Side-chain changes in a minibinder against a Streptomyces DUF2690 protein

The target was a DUF2690 domain-containing protein from an unclassified Streptomyces.

Target sequence: MTGLTAALLVSGTASAQPAVSAPVAAKPTSIRVVGHAGGGMYDVVLRYHKSGSARVVEWVFAGKNTRSKAAVSARWVYTAPGAPMRVGAGWRKATATNSGDTWRGVSWGDVGYNGLKIPKNSRLCTQFKGSSTLACVKVK

Starting binder sequence: DKHDDYQLEYEEIGDEIKLTVTLPKETVIVTIPKVKKYTAKEKDWKFAEIHRRLYELLKAGKLNEKLVAKVAEEVLA

Co-folded model of the target and the binder:
Amino acid sequence: MTGLTAALLVSGTASAQPAVSAPVAAKPTSIRVVGHAGGGMYDVVLRYHKSGSARVVEWVFAGKNTRSKAAVSARWVYTAPGAPMRVGAGWRKATATNSGDTWRGVSWGDVGYNGLKIPKNSRLCTQFKGSSTLACVKVK
Amino acid sequence: DKHDDYQLEYEEIGDEIKLTVTLPKETVIVTIPKVKKYTAKEKDWKFAEIHRRLYELLKAGKLNEKLVAKVAEEVLA
């Protein structure tokens, strides 16, 4: 009993995918959210937009209301649902804001910034160095 | 958790602005018309001012839907 003849058909051209999609999407609407802690001493301001199940962090501001001239630094962190806390951006020196001496502030990002993608419903917080206090928002 | 649940969200939808105030036991939502154009940075600071005023009303026990709208309209006028 002989025999299977092997057929050597190279089927096919690998077609290039014609999958150039026609992107028409309107620019995602930015959402702004602000939280506080320490009786109003600490602020977090977040601007983000939705991208499917992700949230794209455009801009984060950390603020501290203090008369002290001491140097201060801040960072931001986030906790995705069911995950440990992660650093979103490391310590950066906060300086006087444009309106006076009682606020020290620092930010990450700008207009049109495509920053870190984090899961929806993450908790995003700012923290000033030397304090355990977190100013937080929920990133819906 | 060492943080309050109070937060203010601001979203532009067409010719309107939606403000959502989240509190421990309720959520207050108001919608007001856009009246002026602002740059993105101006909006960031206008929104922070609305938040600070509403936080003072909350601490005074006076926060309600009518005052949320009034404060937002005054700051954004």

Every structure and every shift in binding described here was predicted by computation, and none was measured.

Step 1. E9->I in the binder's first strand and H51->M in its first helix together left computed binding about the same, and neither was kept. I9 still touched target V33 but lacked glutamate's salt bridge to target K140. M51 retained histidine's contacts with target V34 and H36 and added G35. The two changes may have offset each other, or both may have mattered little.

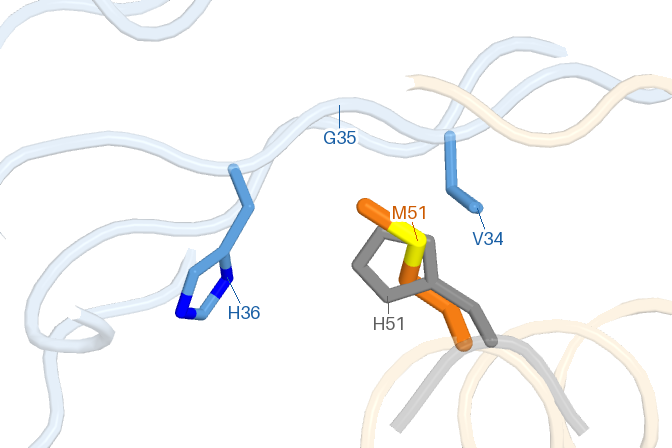
H51->M beside target V34, G35 and H36, with the old side chain in gray, the new one in orange and target residues in blue. Only one of the repeated predictions is pictured each time, with dashes for its possible hydrogen bonds; the text goes by what most predictions agree on, which may be fewer bonds.

Step 2. E11->S, in the same strand, made no appreciable difference to predicted binding, so the starting design stood. Glutamate had rested against target I31, whereas the shorter serine found no steady partner, suggesting that this contact contributed little.

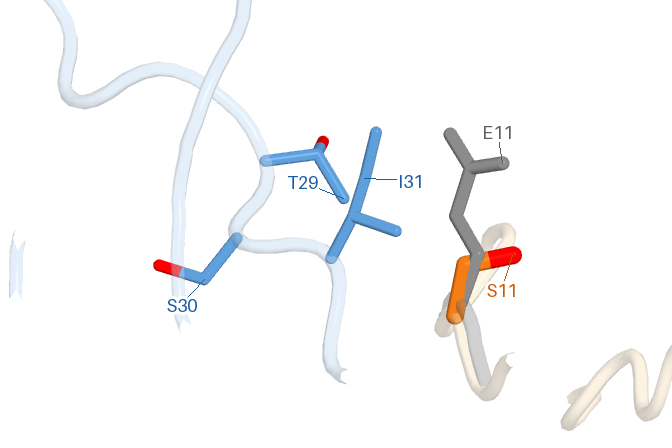
E11->S with target T29, S30 and I31.

Step 3. K43->V, in the helix, gave a far better predicted binder, which became the best design so far. Both side chains lay against target R32, but valine did so without placing a positive charge beside the arginine, probably relieving repulsion. Binder L8 also gained contact with target V34. The improvement came although binder K41, D44 and W45 lost contacts with target D110, W59 and F61, respectively.

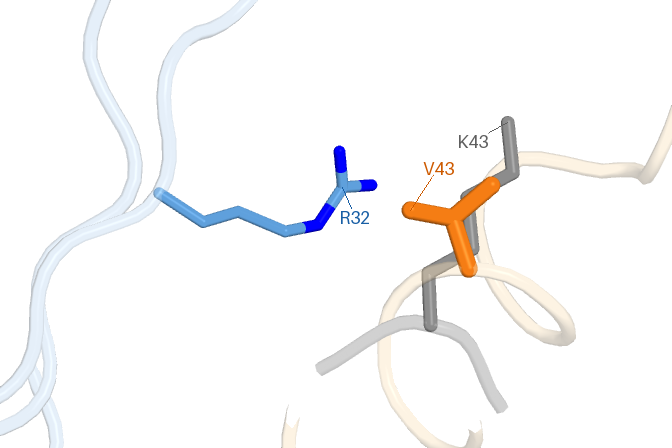
K43->V beside target R32.

Step 4. A48->L, further along the helix, was predicted to boost binding and was carried forward. Alanine had made no steady contact, while leucine reached target F61, plausibly burying more of that nonpolar ring. Binder D44 and W45 regained their contacts with target W59 and F61, and binder R52 formed a salt bridge with target D43, as it had at the start.

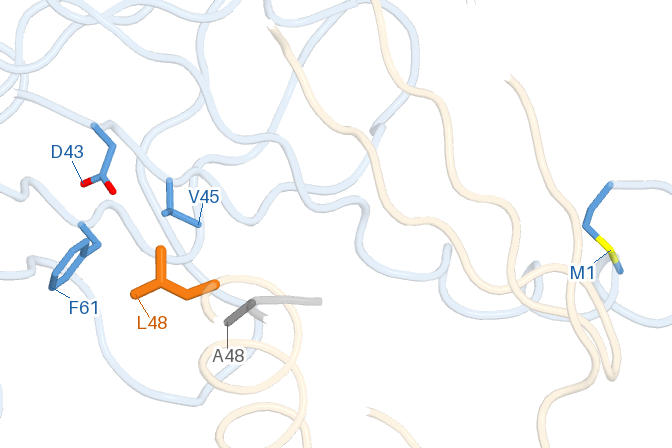
A48->L with target D43, V45 and F61.

Step 5. With L8->I in the strand and F47->A in the helix, computed binding went up, and both changes joined the best design so far. Like leucine, I8 touched target V34 and shared a backbone hydrogen bond with it. F47 had covered target R32, V33, V34 and V45, while A47 reached only R32. Binder W45 and H51 gained contacts with target W59 and G35, so removing the ring may have let the helix settle differently, but neither change can be credited alone.

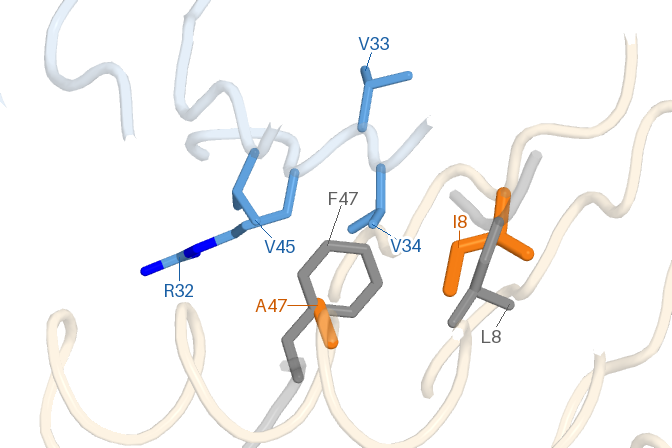
F47->A and L8->I with target R32, V33, V34 and V45.

Step 6. I8->Y produced a poorer predicted binder, and isoleucine stayed. Tyrosine preserved both the backbone hydrogen bond and the side-chain contact with target V34, so the contacts did not explain the decline. Its large ring may have fitted this strand position less comfortably than an aliphatic side chain.

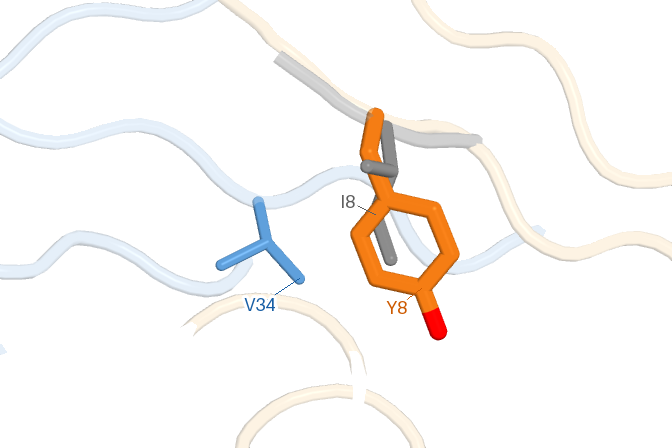
I8->Y beside target V34.

Step 7. R52->P, in the helix, was predicted to diminish binding greatly and was discarded. Arginine had paired with the negative charge of target D43 and lain against target W103. The variant could not be placed reliably on the target, so its contacts were unknown. Proline cannot form that salt bridge and lacks the backbone NH needed for helical hydrogen bonding, and either deficit could have mattered.

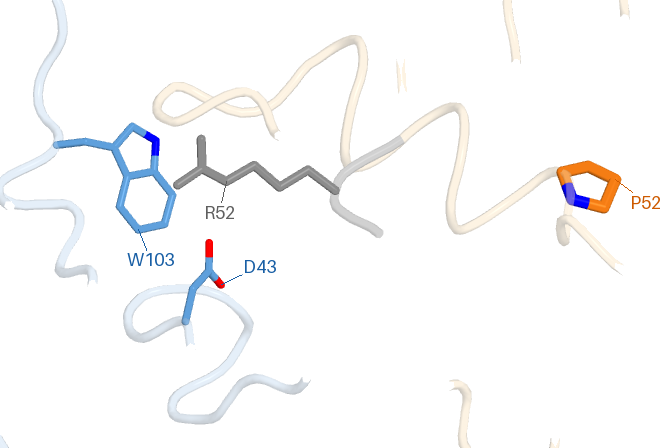
R52->P with target D43 and W103, the variant overlaid on the earlier design's pose.

Step 8. Computed binding held roughly steady after D44->E in the helix, and aspartate was retained. Glutamate preserved the salt bridges to target R32 and R47 and the contact with target W59. It also reached target V45, while binder L48 lost touch with target F61. The shared negative charge seemed to serve at either length.

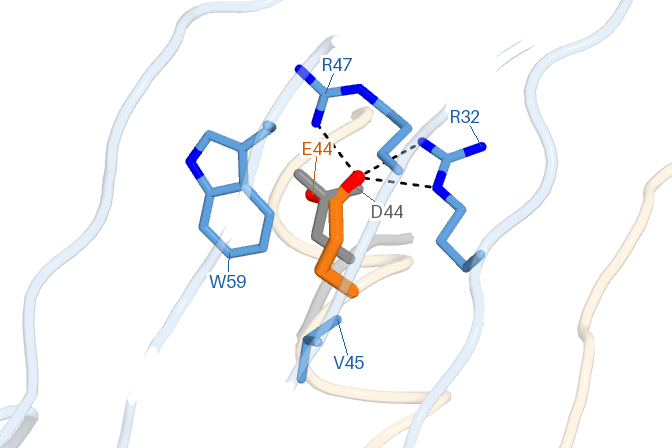
D44->E among target R32, V45, R47 and W59.

Step 9. K41->I, in the helix, yielded a comparable predicted binder and was not adopted. Isoleucine kept lysine's contact with target V111 but gave up the salt bridge to target D110. That ion pair was apparently dispensable, as those exposed to water often are.

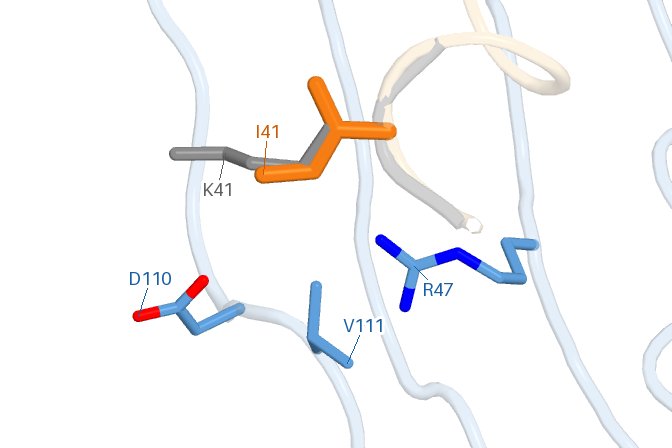
K41->I with target R47, D110 and V111.

Step 10. When I8->Q and E11->T were made together in the strand, computed binding went down, and both were dropped. Q8 held the backbone hydrogen bond to target V34 but no longer nestled against it, and T11 only grazed target T29 and I31. Since serine had been tolerated at binder position 11, the lost nonpolar contact at position 8 was the likelier cause, though this step did not isolate it.

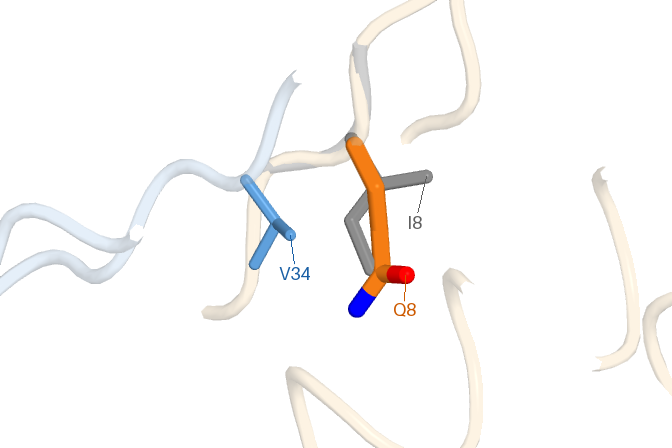
I8->Q beside target V34.

Step 11. The helix changes A47->E and L48->H made a far poorer predicted binder, and neither was kept. A47 had touched target R32, and L48 had by now lain across target D43, V45 and F61. No dependable arrangement of the new complex emerged. Burying polar groups against a partly nonpolar surface may have been costly, but the share of each change was unknown.

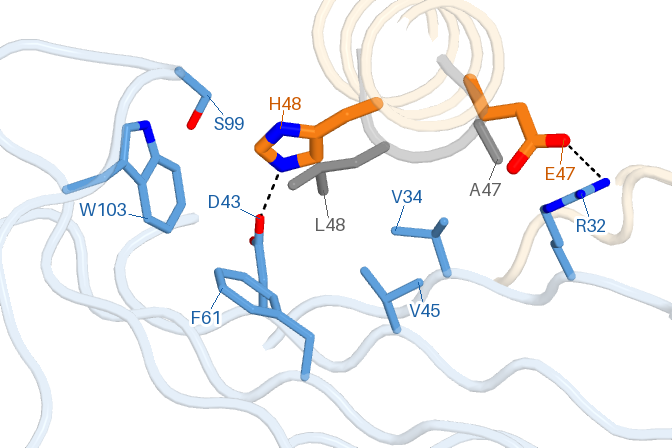
L48->H and A47->E with target R32, V34, D43, V45, F61 and W103.

Step 12. K41->A had little effect on predicted binding, so lysine remained. Alanine lost both the salt bridge to target D110 and the contact with target V111. Together with step 9, this suggested that the side chain at this helix position added little.

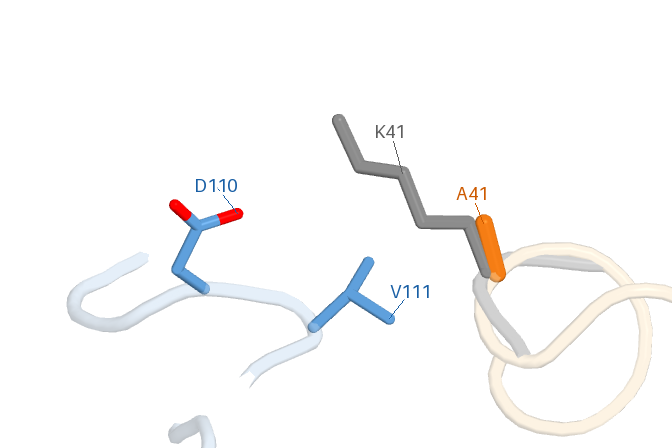
K41->A with target D110 and V111.

Step 13. After V43->A in the helix, computed binding was essentially level, and valine stayed. Alanine still touched target R32. This supported the inference that the gain in step 3 came from removing lysine, with valine's particular shape counting for little.

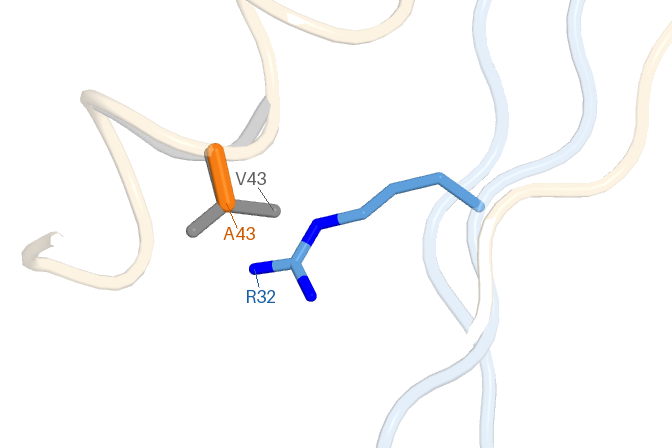
V43->A beside target R32.

Step 14. E11->D, in the strand, was predicted neither to boost nor to diminish binding appreciably and was set aside. The shorter acid merely brushed target T29, S30 and I31, while binder E9 shifted its packing from target V33 and K140 to I31. As in step 2, glutamate's contact at position 11 seemed unnecessary.

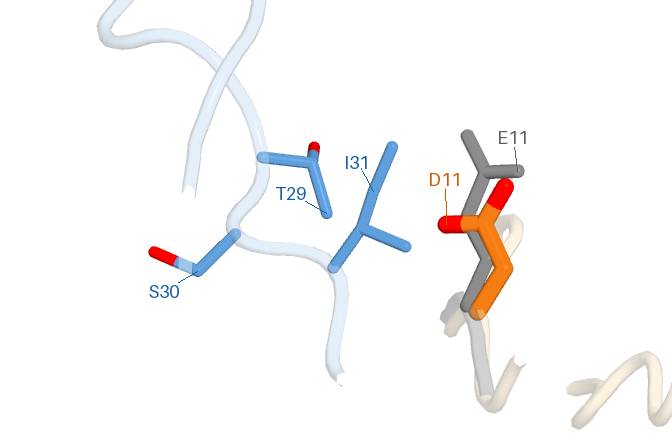
E11->D with target T29, S30 and I31.

Step 15. E12->F, the next position along the strand, sent computed binding sharply down and was rejected. Both side chains only skimmed target T29, so their direct contacts did not explain the drop. Elsewhere, binder I8 and A47 lost packing against target V34 and R32, while binder Y10 gained it, and binder Y55 lost a hydrogen bond to the backbone of target G39. The ring may have disturbed the fit indirectly.

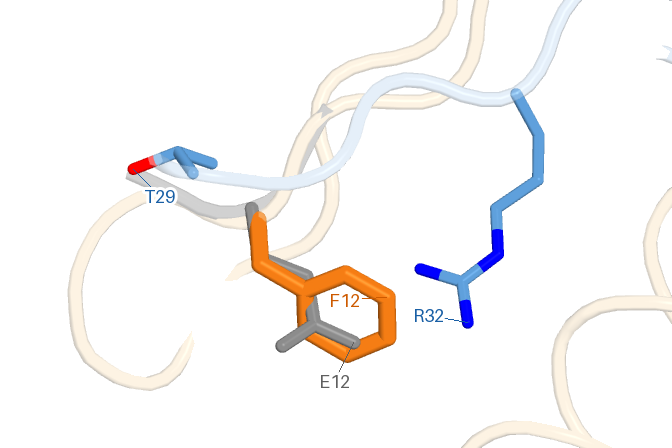
E12->F with target T29 and R32.

Step 16. D4->Y, in the loop near the binder's N terminus, left predicted binding about where it was and was not kept. Aspartate had hardly reached target H36, A37 and G38, whereas tyrosine lay against target R123, C136, V137 and K138. Binder H3 also met target R123 but lost its backbone hydrogen bond to target H36. The loop seemed to have traded one set of contacts for another of similar worth.

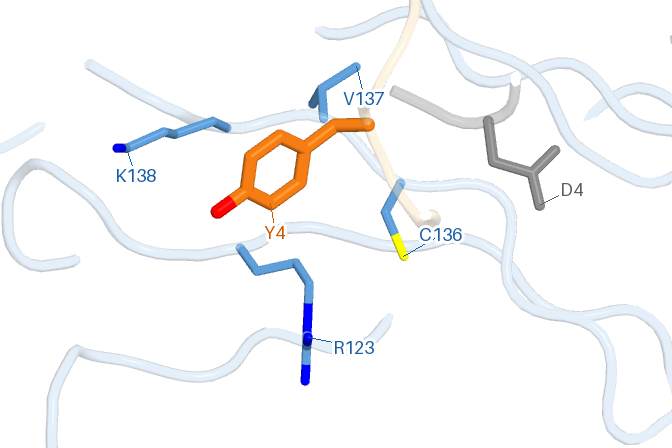
D4->Y with target R123, C136, V137 and K138, the old binder overlaid on the new pose.

The best design overall was the one from step 5, carrying L8->I, K43->V, F47->A and A48->L. It was a far better predicted binder than the start, and its interface was modelled with confidence.

Final binder sequence: DKHDDYQIEYEEIGDEIKLTVTLPKETVIVTIPKVKKYTAKEVDWKALEIHRRLYELLKAGKLNEKLVAKVAEEVLA

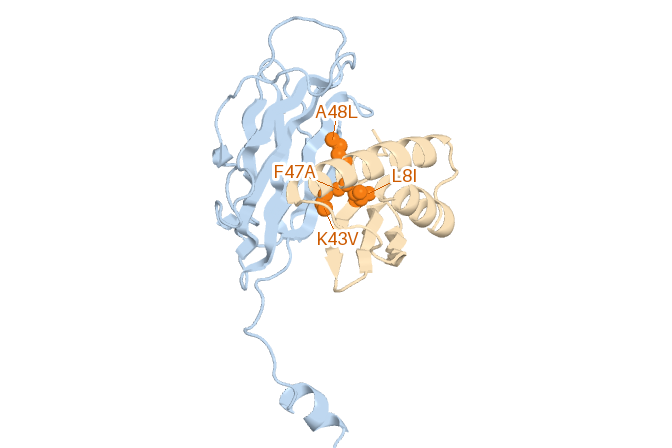
The whole final complex, with the target in pale blue, the binder in pale orange and side chains that differ from the start as orange spheres.

The predictions favored a binder that paired a strand with the target's strand and laid a helix alongside. Binder positions 8 and 10 made backbone hydrogen bonds to target V34 and R32, and an aliphatic side chain did best at 8. On the binder's helix, the favored pattern was a small uncharged residue at 43, either acid at 44 facing target R32 and R47, leucine at 48 against target F61, and arginine at 52 by target D43 and W103. Alanine at 47 was favored in combination with isoleucine at 8. Binder W45 and Y55 supplied aromatic contacts but were never varied, while positions 4, 11 and 41 tolerated substitution.

The predictions disfavored lysine at binder position 43, tyrosine at 8, phenylalanine at 12 and proline at 52. With less certainty, because they came in paired changes, they also disfavored polar replacements at 8, 47 and 48.